Shaping a minibinder against a fungal glutathione peroxidase

A tyrosine, set between two cysteines near the start of a helix, marks the site studied here on a glutathione peroxidase from Basidiomycota. Around it lie short loops and a second helix rich in polar residues. The binder is a helical miniprotein of 71 residues. All structures and binding changes here are computed predictions, not laboratory measurements.

Target sequence: MTSEEIKKKVEDAINDHAIVAFTKSHCPYCKATKKTFEELNKEIHVVELDQCEDGAEIQAYLKTKTGQGTVPNIFIHQNHIGGNSDLQKLKEEGELLKMFH

Starting binder: QGPLSLEELKALMKYFEENYDKISLKFVEEEERRLERMLRNPNISKEVRKKAEFFLEHVRDNKEMAKKLGN

Co-folded model of the target and the binder:
């Protein structure tokens, strides 16, 4: 895919869903992220980068966009949250539920 | 090797998350033992204990990953 096609794919995923996480299937911290949203009864859109032909290009674009090259890479209402440890910090601070409104 | 503060636990957890596929087995085992020692200490705060327990569960996932990858 071209770099513009990659950009569009990523931006559409972020813009079309309230919660999106870019993940890899073997990442234990990606599993922890999914479980956190499940426990909150929040639907999450998951893009599994190791299950996509263009996953490496997507990951590179996300690093350019956000400064984060790692998974999980989490967005809530188009706001970049970060990884699982950033998500858990927001939850522990009581700030996570506020992000859903 | 002394106990981790709450802030050190948070920082170490972020490091393990960011490098889950690269952390050496030796380093993971060292931190696993450190967390286990901390949890045996009755004097750590409830907040530190809760965080250490949560992190230890994930460190064990890192250990299994390191074994599978030969790190």
């Amino acid at each position: 895919m071209t770099s513009e096609e990659i950009k569009k794919k990523v931006e559409d995923a972020i813009n079309d869903h309230a919660i999106v996480a870019f993940t890899k299937s073997h990442c234990p911290y990606c599993k922890a992220t999914k479980k956190t949203f499940e426990e909150l009864n929040k639907e999450i859109h998951v893009v599994e980068l190791d299950q996509c032909e263009d996953g490496a290009e997507i990951q590179a674009y996300l690093k350019t966009k956000t400064g984060q090259g790692t998974v999980p890479n989490i967005f809530i209402h188009q706001n970049h949250i970060g990884g699982n440890s950033d998500l858990q910090k927001l939850k522990e601070e009581g700030e996570l539920l506020k992000m859903f409104h | 090797q002394g106990p981790l503060s709450l802030e050190e636990l948070k920082a170490l957890m972020k490091y393990f998350e960011e490098n889950y596929d690269k952390i050496s087995l030796k380093f993971v085992e060292e931190e696993e033992r450190r967390l286990e020692r901390m949890l045996r200490n009755p004097n750590i705060s409830k907040e530190v204990r809760k965080k250490a327990e949560f992190f230890l569960e994930h460190v064990r996932d890192n250990k299994e990953m390191a074994k599978k990858l030969g790190n």

That tyrosine is the target's Y29. Every mutation is in the binder, and each mutant is built on and compared with the reference, the best design up to that point. At first this is the starting binder.

1. E17, in binder helix 1, lies against target Y29, G83 and N84, and hydrogen bonds to the backbone of N84 and S85 and the side chain of S85. Is E17D predicted to bind more strongly than the reference, or more weakly? Neither; it comes out about equal and is not adopted. Aspartate keeps the charge with a shorter reach, but the mutant's placement is uncertain, so the same bonds cannot be assumed.

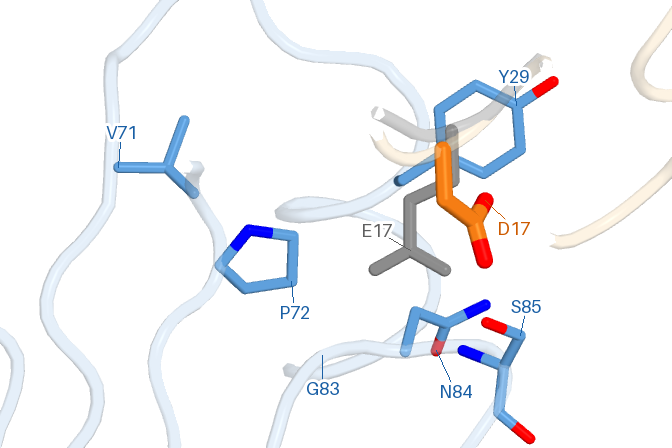
E17D laid onto the earlier pose, with the old side chain gray, the new one orange, and target Y29, V71, P72, G83, N84 and S85 blue. In every panel, a dashed line is a polar contact in that particular model; the text goes by what most predictions agree on, which may be fewer bonds.

2. N62, in binder helix 3, touches target Y29 and hydrogen bonds to it. Is N62L a favourable change? No, it is predicted to be unfavourable. The mutant has no reliable placement. Leucine is similar in size to asparagine, but its side chain cannot hydrogen bond, which may explain the loss.

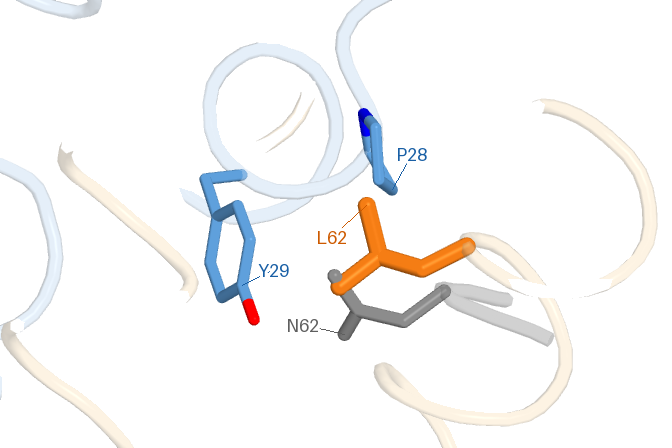
N62L beside target P28 and Y29.

3. E17V replaces the glutamate that bonds to target N84 and S85. What consequence does it have? Predicted binding becomes weaker. No dependable pose emerges. Valine is short and nonpolar, and presumably leaves those backbone groups without a partner.

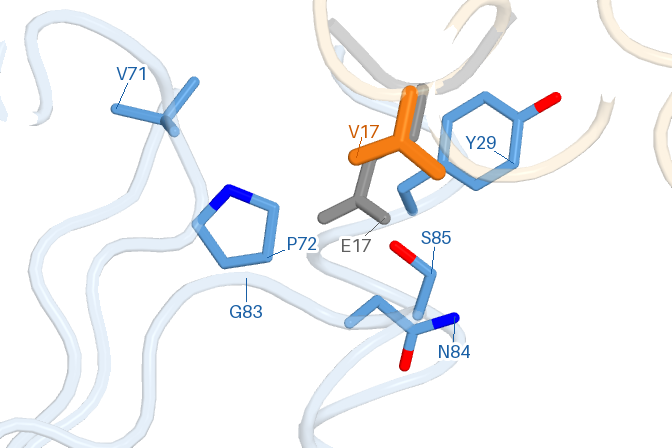
E17V laid onto the earlier pose, near target Y29, G83, N84 and S85.

4. E17A trims the same glutamate, lying between target Y29 and S85, to a methyl group. Keep or toss? Toss; predicted binding worsens, and the pose is uncertain. Alanine suits a helix and is unlikely to clash, so the missing acid is the probable cause.

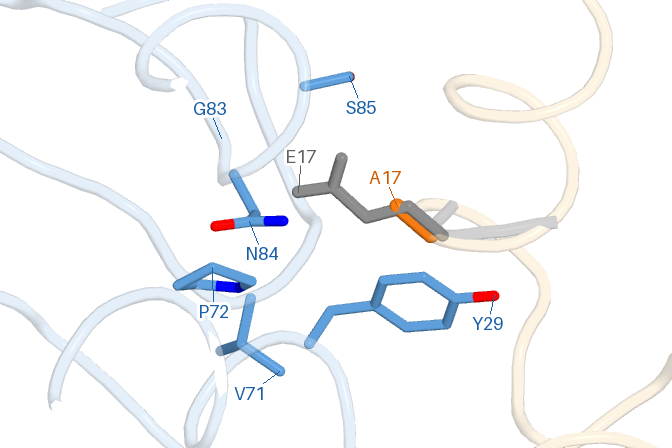
E17A laid onto the earlier pose, near target Y29, G83, N84 and S85.

5. N62R puts arginine in place of the asparagine bonded to target Y29. Will it let the binder engage more strongly? No, less strongly, according to the prediction, which finds no convincing pose. Arginine can donate hydrogen bonds, so polarity alone seems insufficient. Taken with leucine, this suggests a need for a compact polar group.

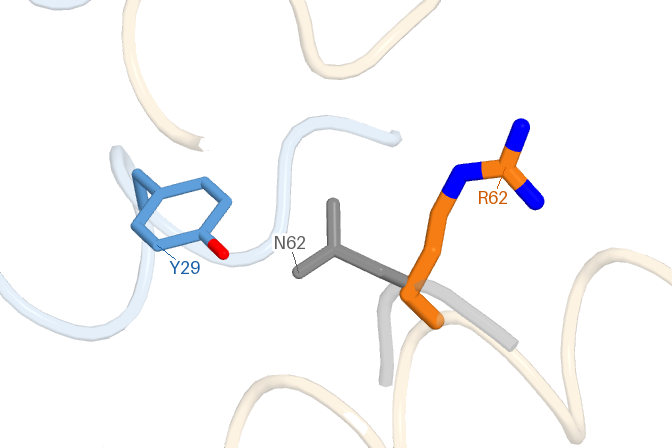
N62R laid onto the earlier pose, beside target Y29.

6. F16, in binder helix 1, only grazes target Y29. Does binding survive F16A intact? Yes, predicted binding is about the same, and the reference stays. Alanine also brushes Y29, so the large ring appears to add little in this design.

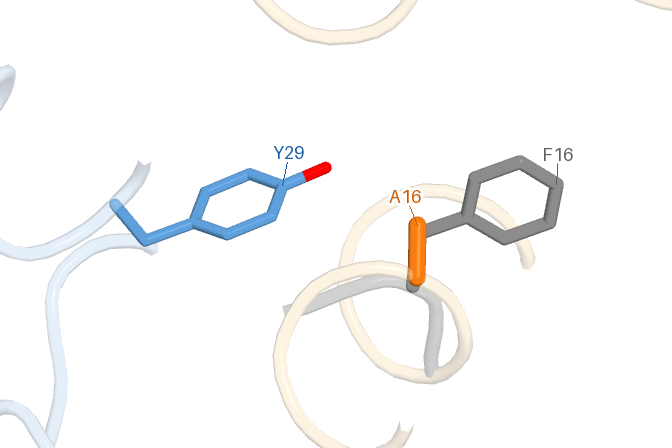
F16A beside target Y29.

7. H58, in binder helix 3, rests against target Y29 and A32. Which better describes H58P, a stronger binder or a weaker one? A far stronger one in the prediction, and it becomes the reference. Proline retains the contact with Y29, and binder N62 now meets target P28. The binder also loses the K14 salt bridge to target D86 and the M65 contact with target H26. Proline usually disturbs a helix, so a local adjustment may seat its small nonpolar ring better, but the contacts do not explain a gain this large.

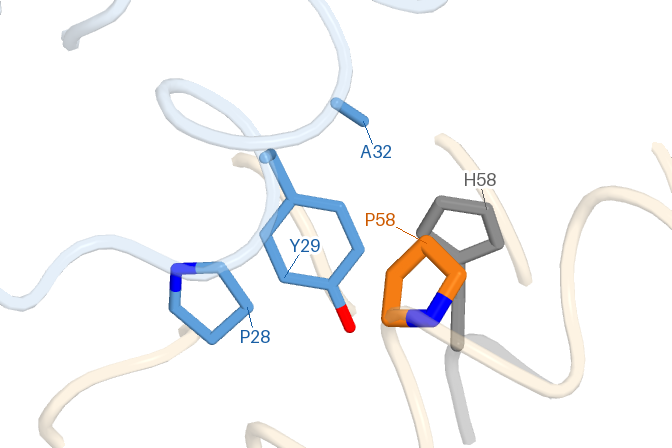
H58P beside target P28, Y29 and A32.

8. In this reference, binder E17 keeps its bonds to target N84 and S85 and its contacts with Y29 and G83, and also reaches P72. Is E17V favourable in this setting? No, it is predicted to be strongly unfavourable. The pose is again unresolved, so the proline apparently cannot make up for the lost acid.

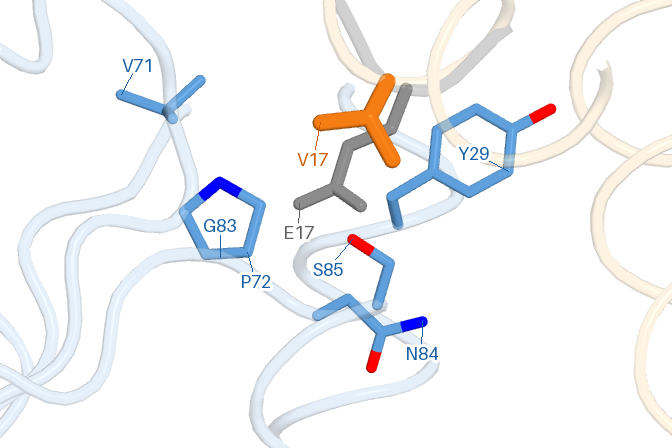
E17V laid onto the earlier pose, near target Y29, P72, N84 and S85.

9. E17R reverses the charge of the side chain bonded to target N84 and S85. What does this do to binding? It becomes much weaker in the model, with no trustworthy pose. Backbone NH groups at the start of a helix favor an acceptor or a negative charge, and arginine offers neither.

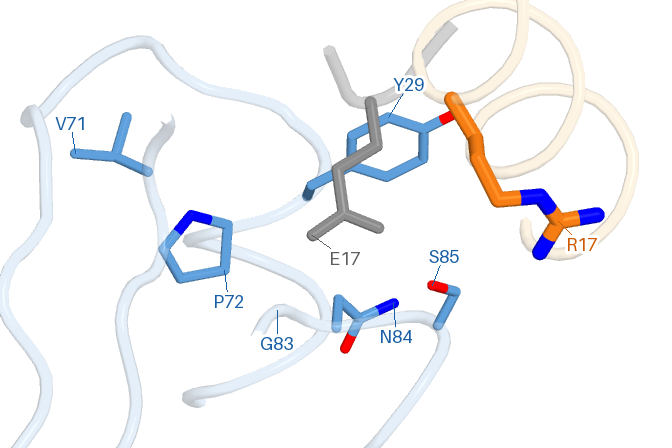
E17R near target Y29, P72, G83, N84 and S85.

10. E17F sets an aromatic ring where the glutamate meets target Y29, P72 and the N84 backbone. Keep or toss? Toss; predicted binding falls sharply, and the binder cannot be placed with confidence. Any stacking with Y29 seems a poor substitute for the hydrogen bonds.

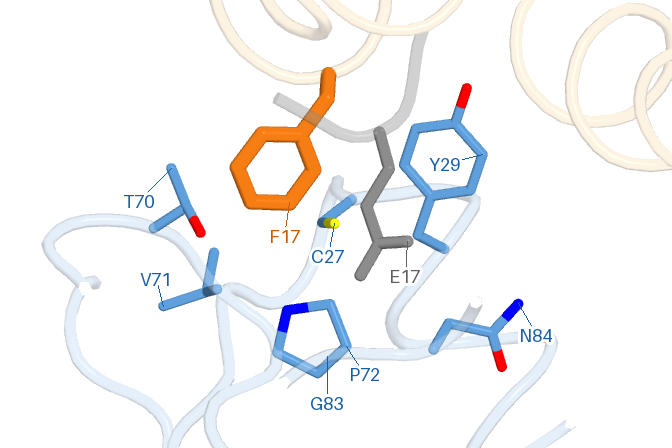
E17F near target Y29, T70, P72, G83 and N84.

11. E17W brings a still larger ring to the position that bonds to target N84 and S85. Will the binder engage more strongly? No, it is expected to engage less strongly. It takes a different pose, in which tryptophan lies against target H26 and K31, with a backbone hydrogen bond to K31. The ring probably does not fit the glutamate's niche, and its new contacts do not repay the loss.

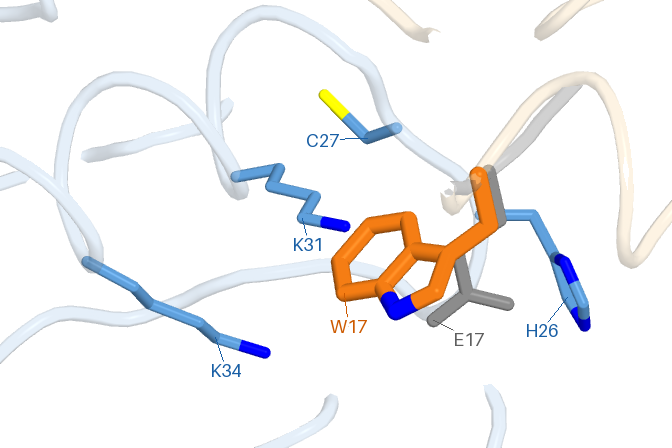
E17W with the old binder laid onto the new pose, near target H26, C27, K31 and K34.

12. E18, in binder helix 1, makes only glancing contact with target T70. Does binding survive E18K intact? No, predicted binding weakens greatly, and no clear pose remains. So light a contact does not explain this. The charge reversal may upset the electrostatics around the neighbouring binder E17.

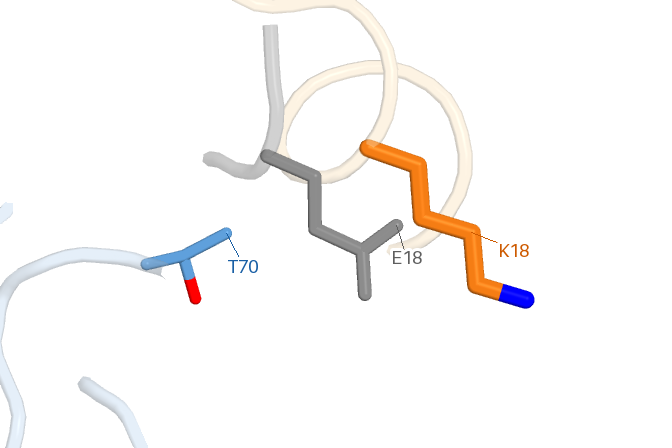
E18K laid onto the earlier pose, beside target T70.

13. K51, in binder helix 3, forms a salt bridge with target E92. Is K51V the stronger binder or the weaker? It is predicted to be stronger, and becomes the reference. Valine has no consistent target contact here, but binder M13 now meets target S85, and binder P58 meets target A32. An exposed salt bridge is often worth little, and the shorter side chain may let the helices settle closer.

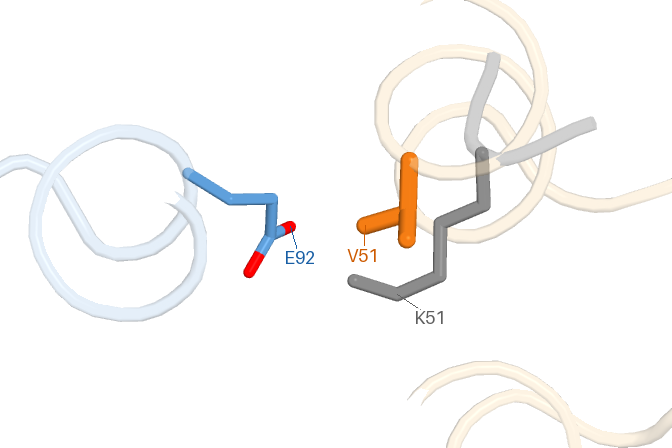
K51V beside target E92.

14. F55, in binder helix 3, leans on target Y29. Would F55D be a favourable change? No, it is predicted to be very unfavourable. Aspartate makes no lasting contact with the target. Binder F54 gains a contact with target A32, but the M13 and P58 contacts just acquired disappear, as does the hydrogen bond from binder N62 to Y29. The phenylalanine probably both covers the tyrosine and supports the surrounding packing, which a small charged group would do poorly.

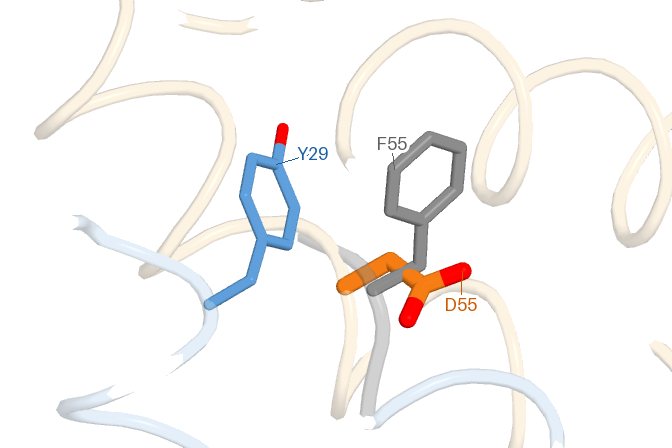
F55D beside target Y29.

15. E17T offers a hydroxyl in place of the carboxylate bonded to target N84 and S85. What is the consequence? Computed binding becomes far weaker, and the placement is unreliable. Threonine can hydrogen bond, but it is short and neutral. Only the other acid has matched glutamate here, and that was in the starting design, with an uncertain pose.

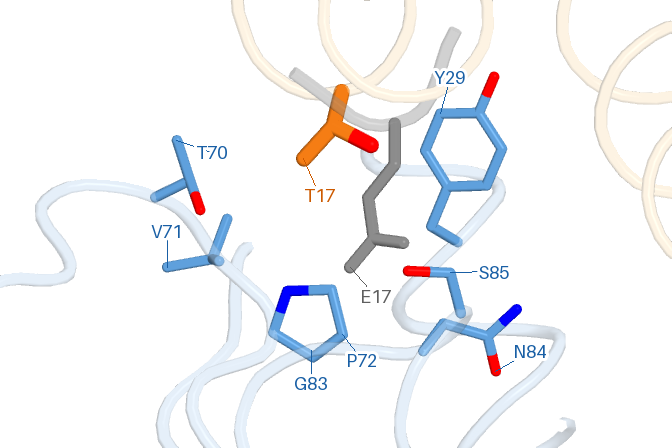
E17T near target Y29, P72, G83, N84 and S85.

16. Y20, in a binder loop, lies across target C27, P28 and Y29. Is Y20R one to keep or toss? Toss; predicted binding is far worse, with no settled pose. A flat aromatic ring suits this largely nonpolar patch, which a flexible, charged arginine probably covers badly.

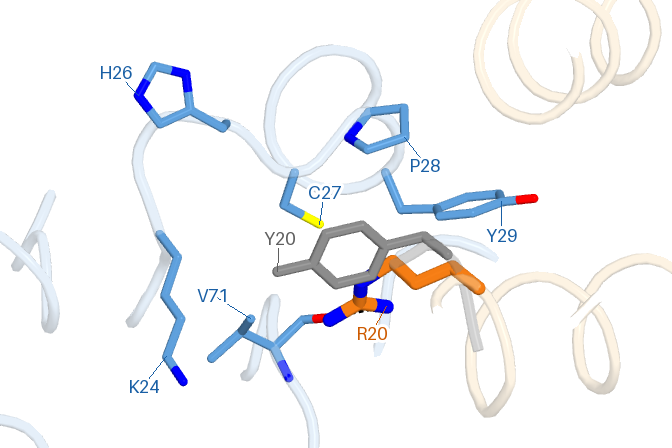
Y20R near target K24, H26, C27, P28, Y29 and V71.

17. E47, in binder helix 3, just brushes target E92. Will E47P let the binder engage more strongly? No, about as strongly in the prediction, so the reference stays. Proline is equally marginal to E92, while binder F54 picks up target A32. The position is peripheral and near the start of its helix, where proline is usually tolerated.

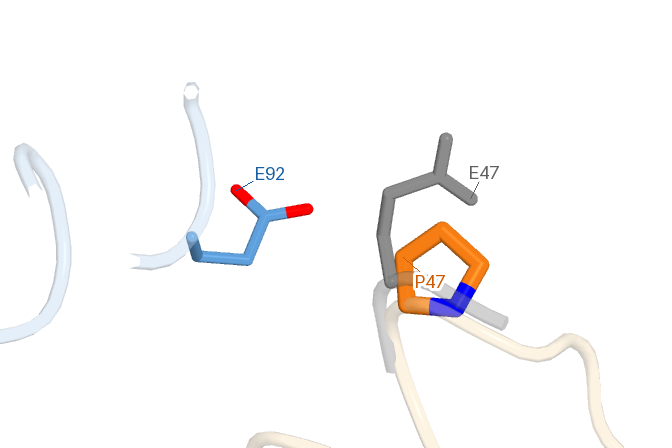
E47P beside target E92.

18. K10, in binder helix 1, lies against target K89. Does binding survive K10F intact? Yes, and it is predicted to improve, making this the reference. Phenylalanine spreads over target Q88, K89 and E92. Binder M13 gains target Q88 and binder F54 gains target A32, while binder M65 leaves target P28. The mutation removes a pairing of like charges, and the ring probably rests on the carbon stems of these long polar side chains.

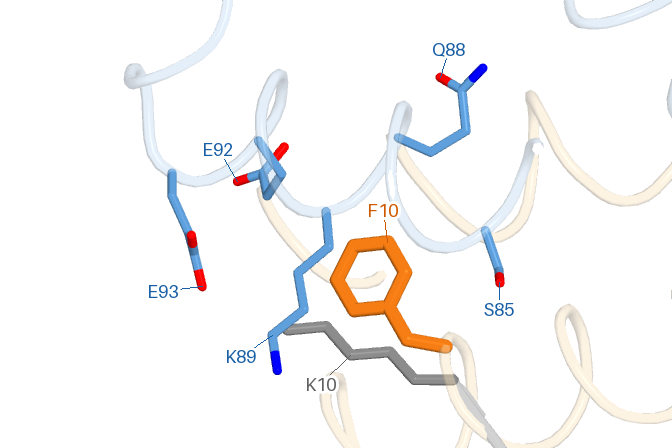
K10F near target S85, Q88, K89, E92 and E93.

19. In the current reference, K14 of binder helix 1 touches target S85 and again forms a salt bridge with D86. Is K14G a stronger binder or a weaker one? Neither; it is predicted to be about equivalent and is not adopted. Glycine hardly reaches S85, and binder E17 loses its bond to the S85 side chain while keeping those to the backbone. The salt bridge and that side-chain bond both appear dispensable.

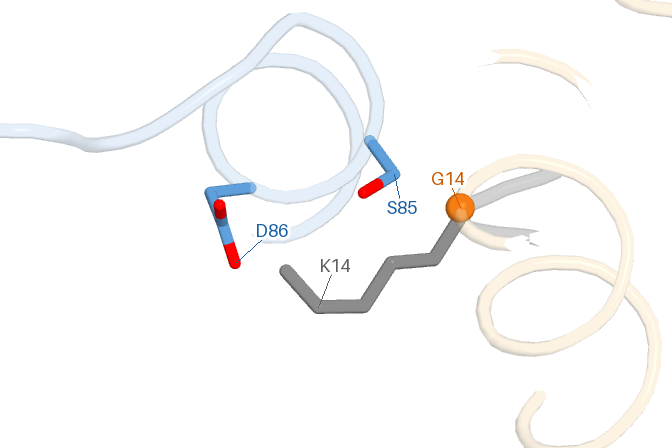
K14G beside target S85 and D86.

The best design overall carries H58P, K51V and K10F. It is predicted to bind far better than the starting binder, and its interface is modelled with confidence.

Final binder: QGPLSLEELFALMKYFEENYDKISLKFVEEEERRLERMLRNPNISKEVRKVAEFFLEPVRDNKEMAKKLGN

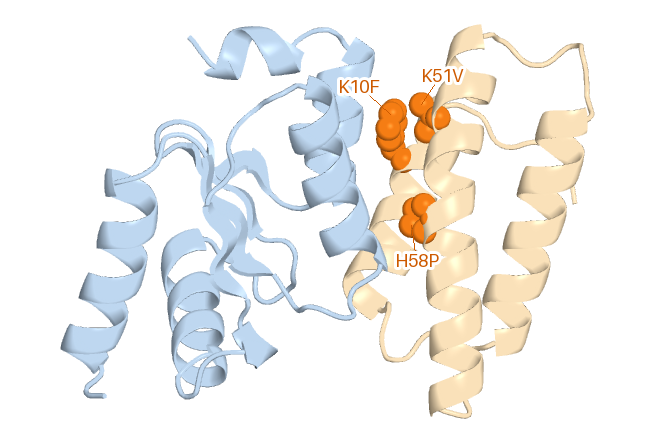
The final complex, with the target pale blue, the binder pale orange and the side chains that differ from the start as orange spheres.

The predictions favor an acid at binder position 17, reaching past target Y29 to the backbone of N84 and S85. Glutamate is the best supported choice, and nonpolar, aromatic, basic and short neutral replacements all fare worse. Around target C27, P28 and Y29, they favor an aromatic ring at binder position 20, proline at 58 and a compact hydrogen-bonding side chain at 62. Phenylalanine at 55 also appears important, although it is not among the final model's direct contacts.

Along the target helix bearing Q88, K89 and E92, the predictions favor nonpolar side chains over lysine, with phenylalanine at binder position 10 and valine at 51, which touches E92 in the final model. Binder positions 14, 16 and 47 each tolerate the replacement tried, and the salt bridges to target D86 and E92 seem unnecessary. The changes to avoid, on these predictions, are removing the acid at 17, placing lysine beside it at 18, exchanging the rings at 20 or 55 for charged groups, and putting a nonpolar or long basic side chain at 62.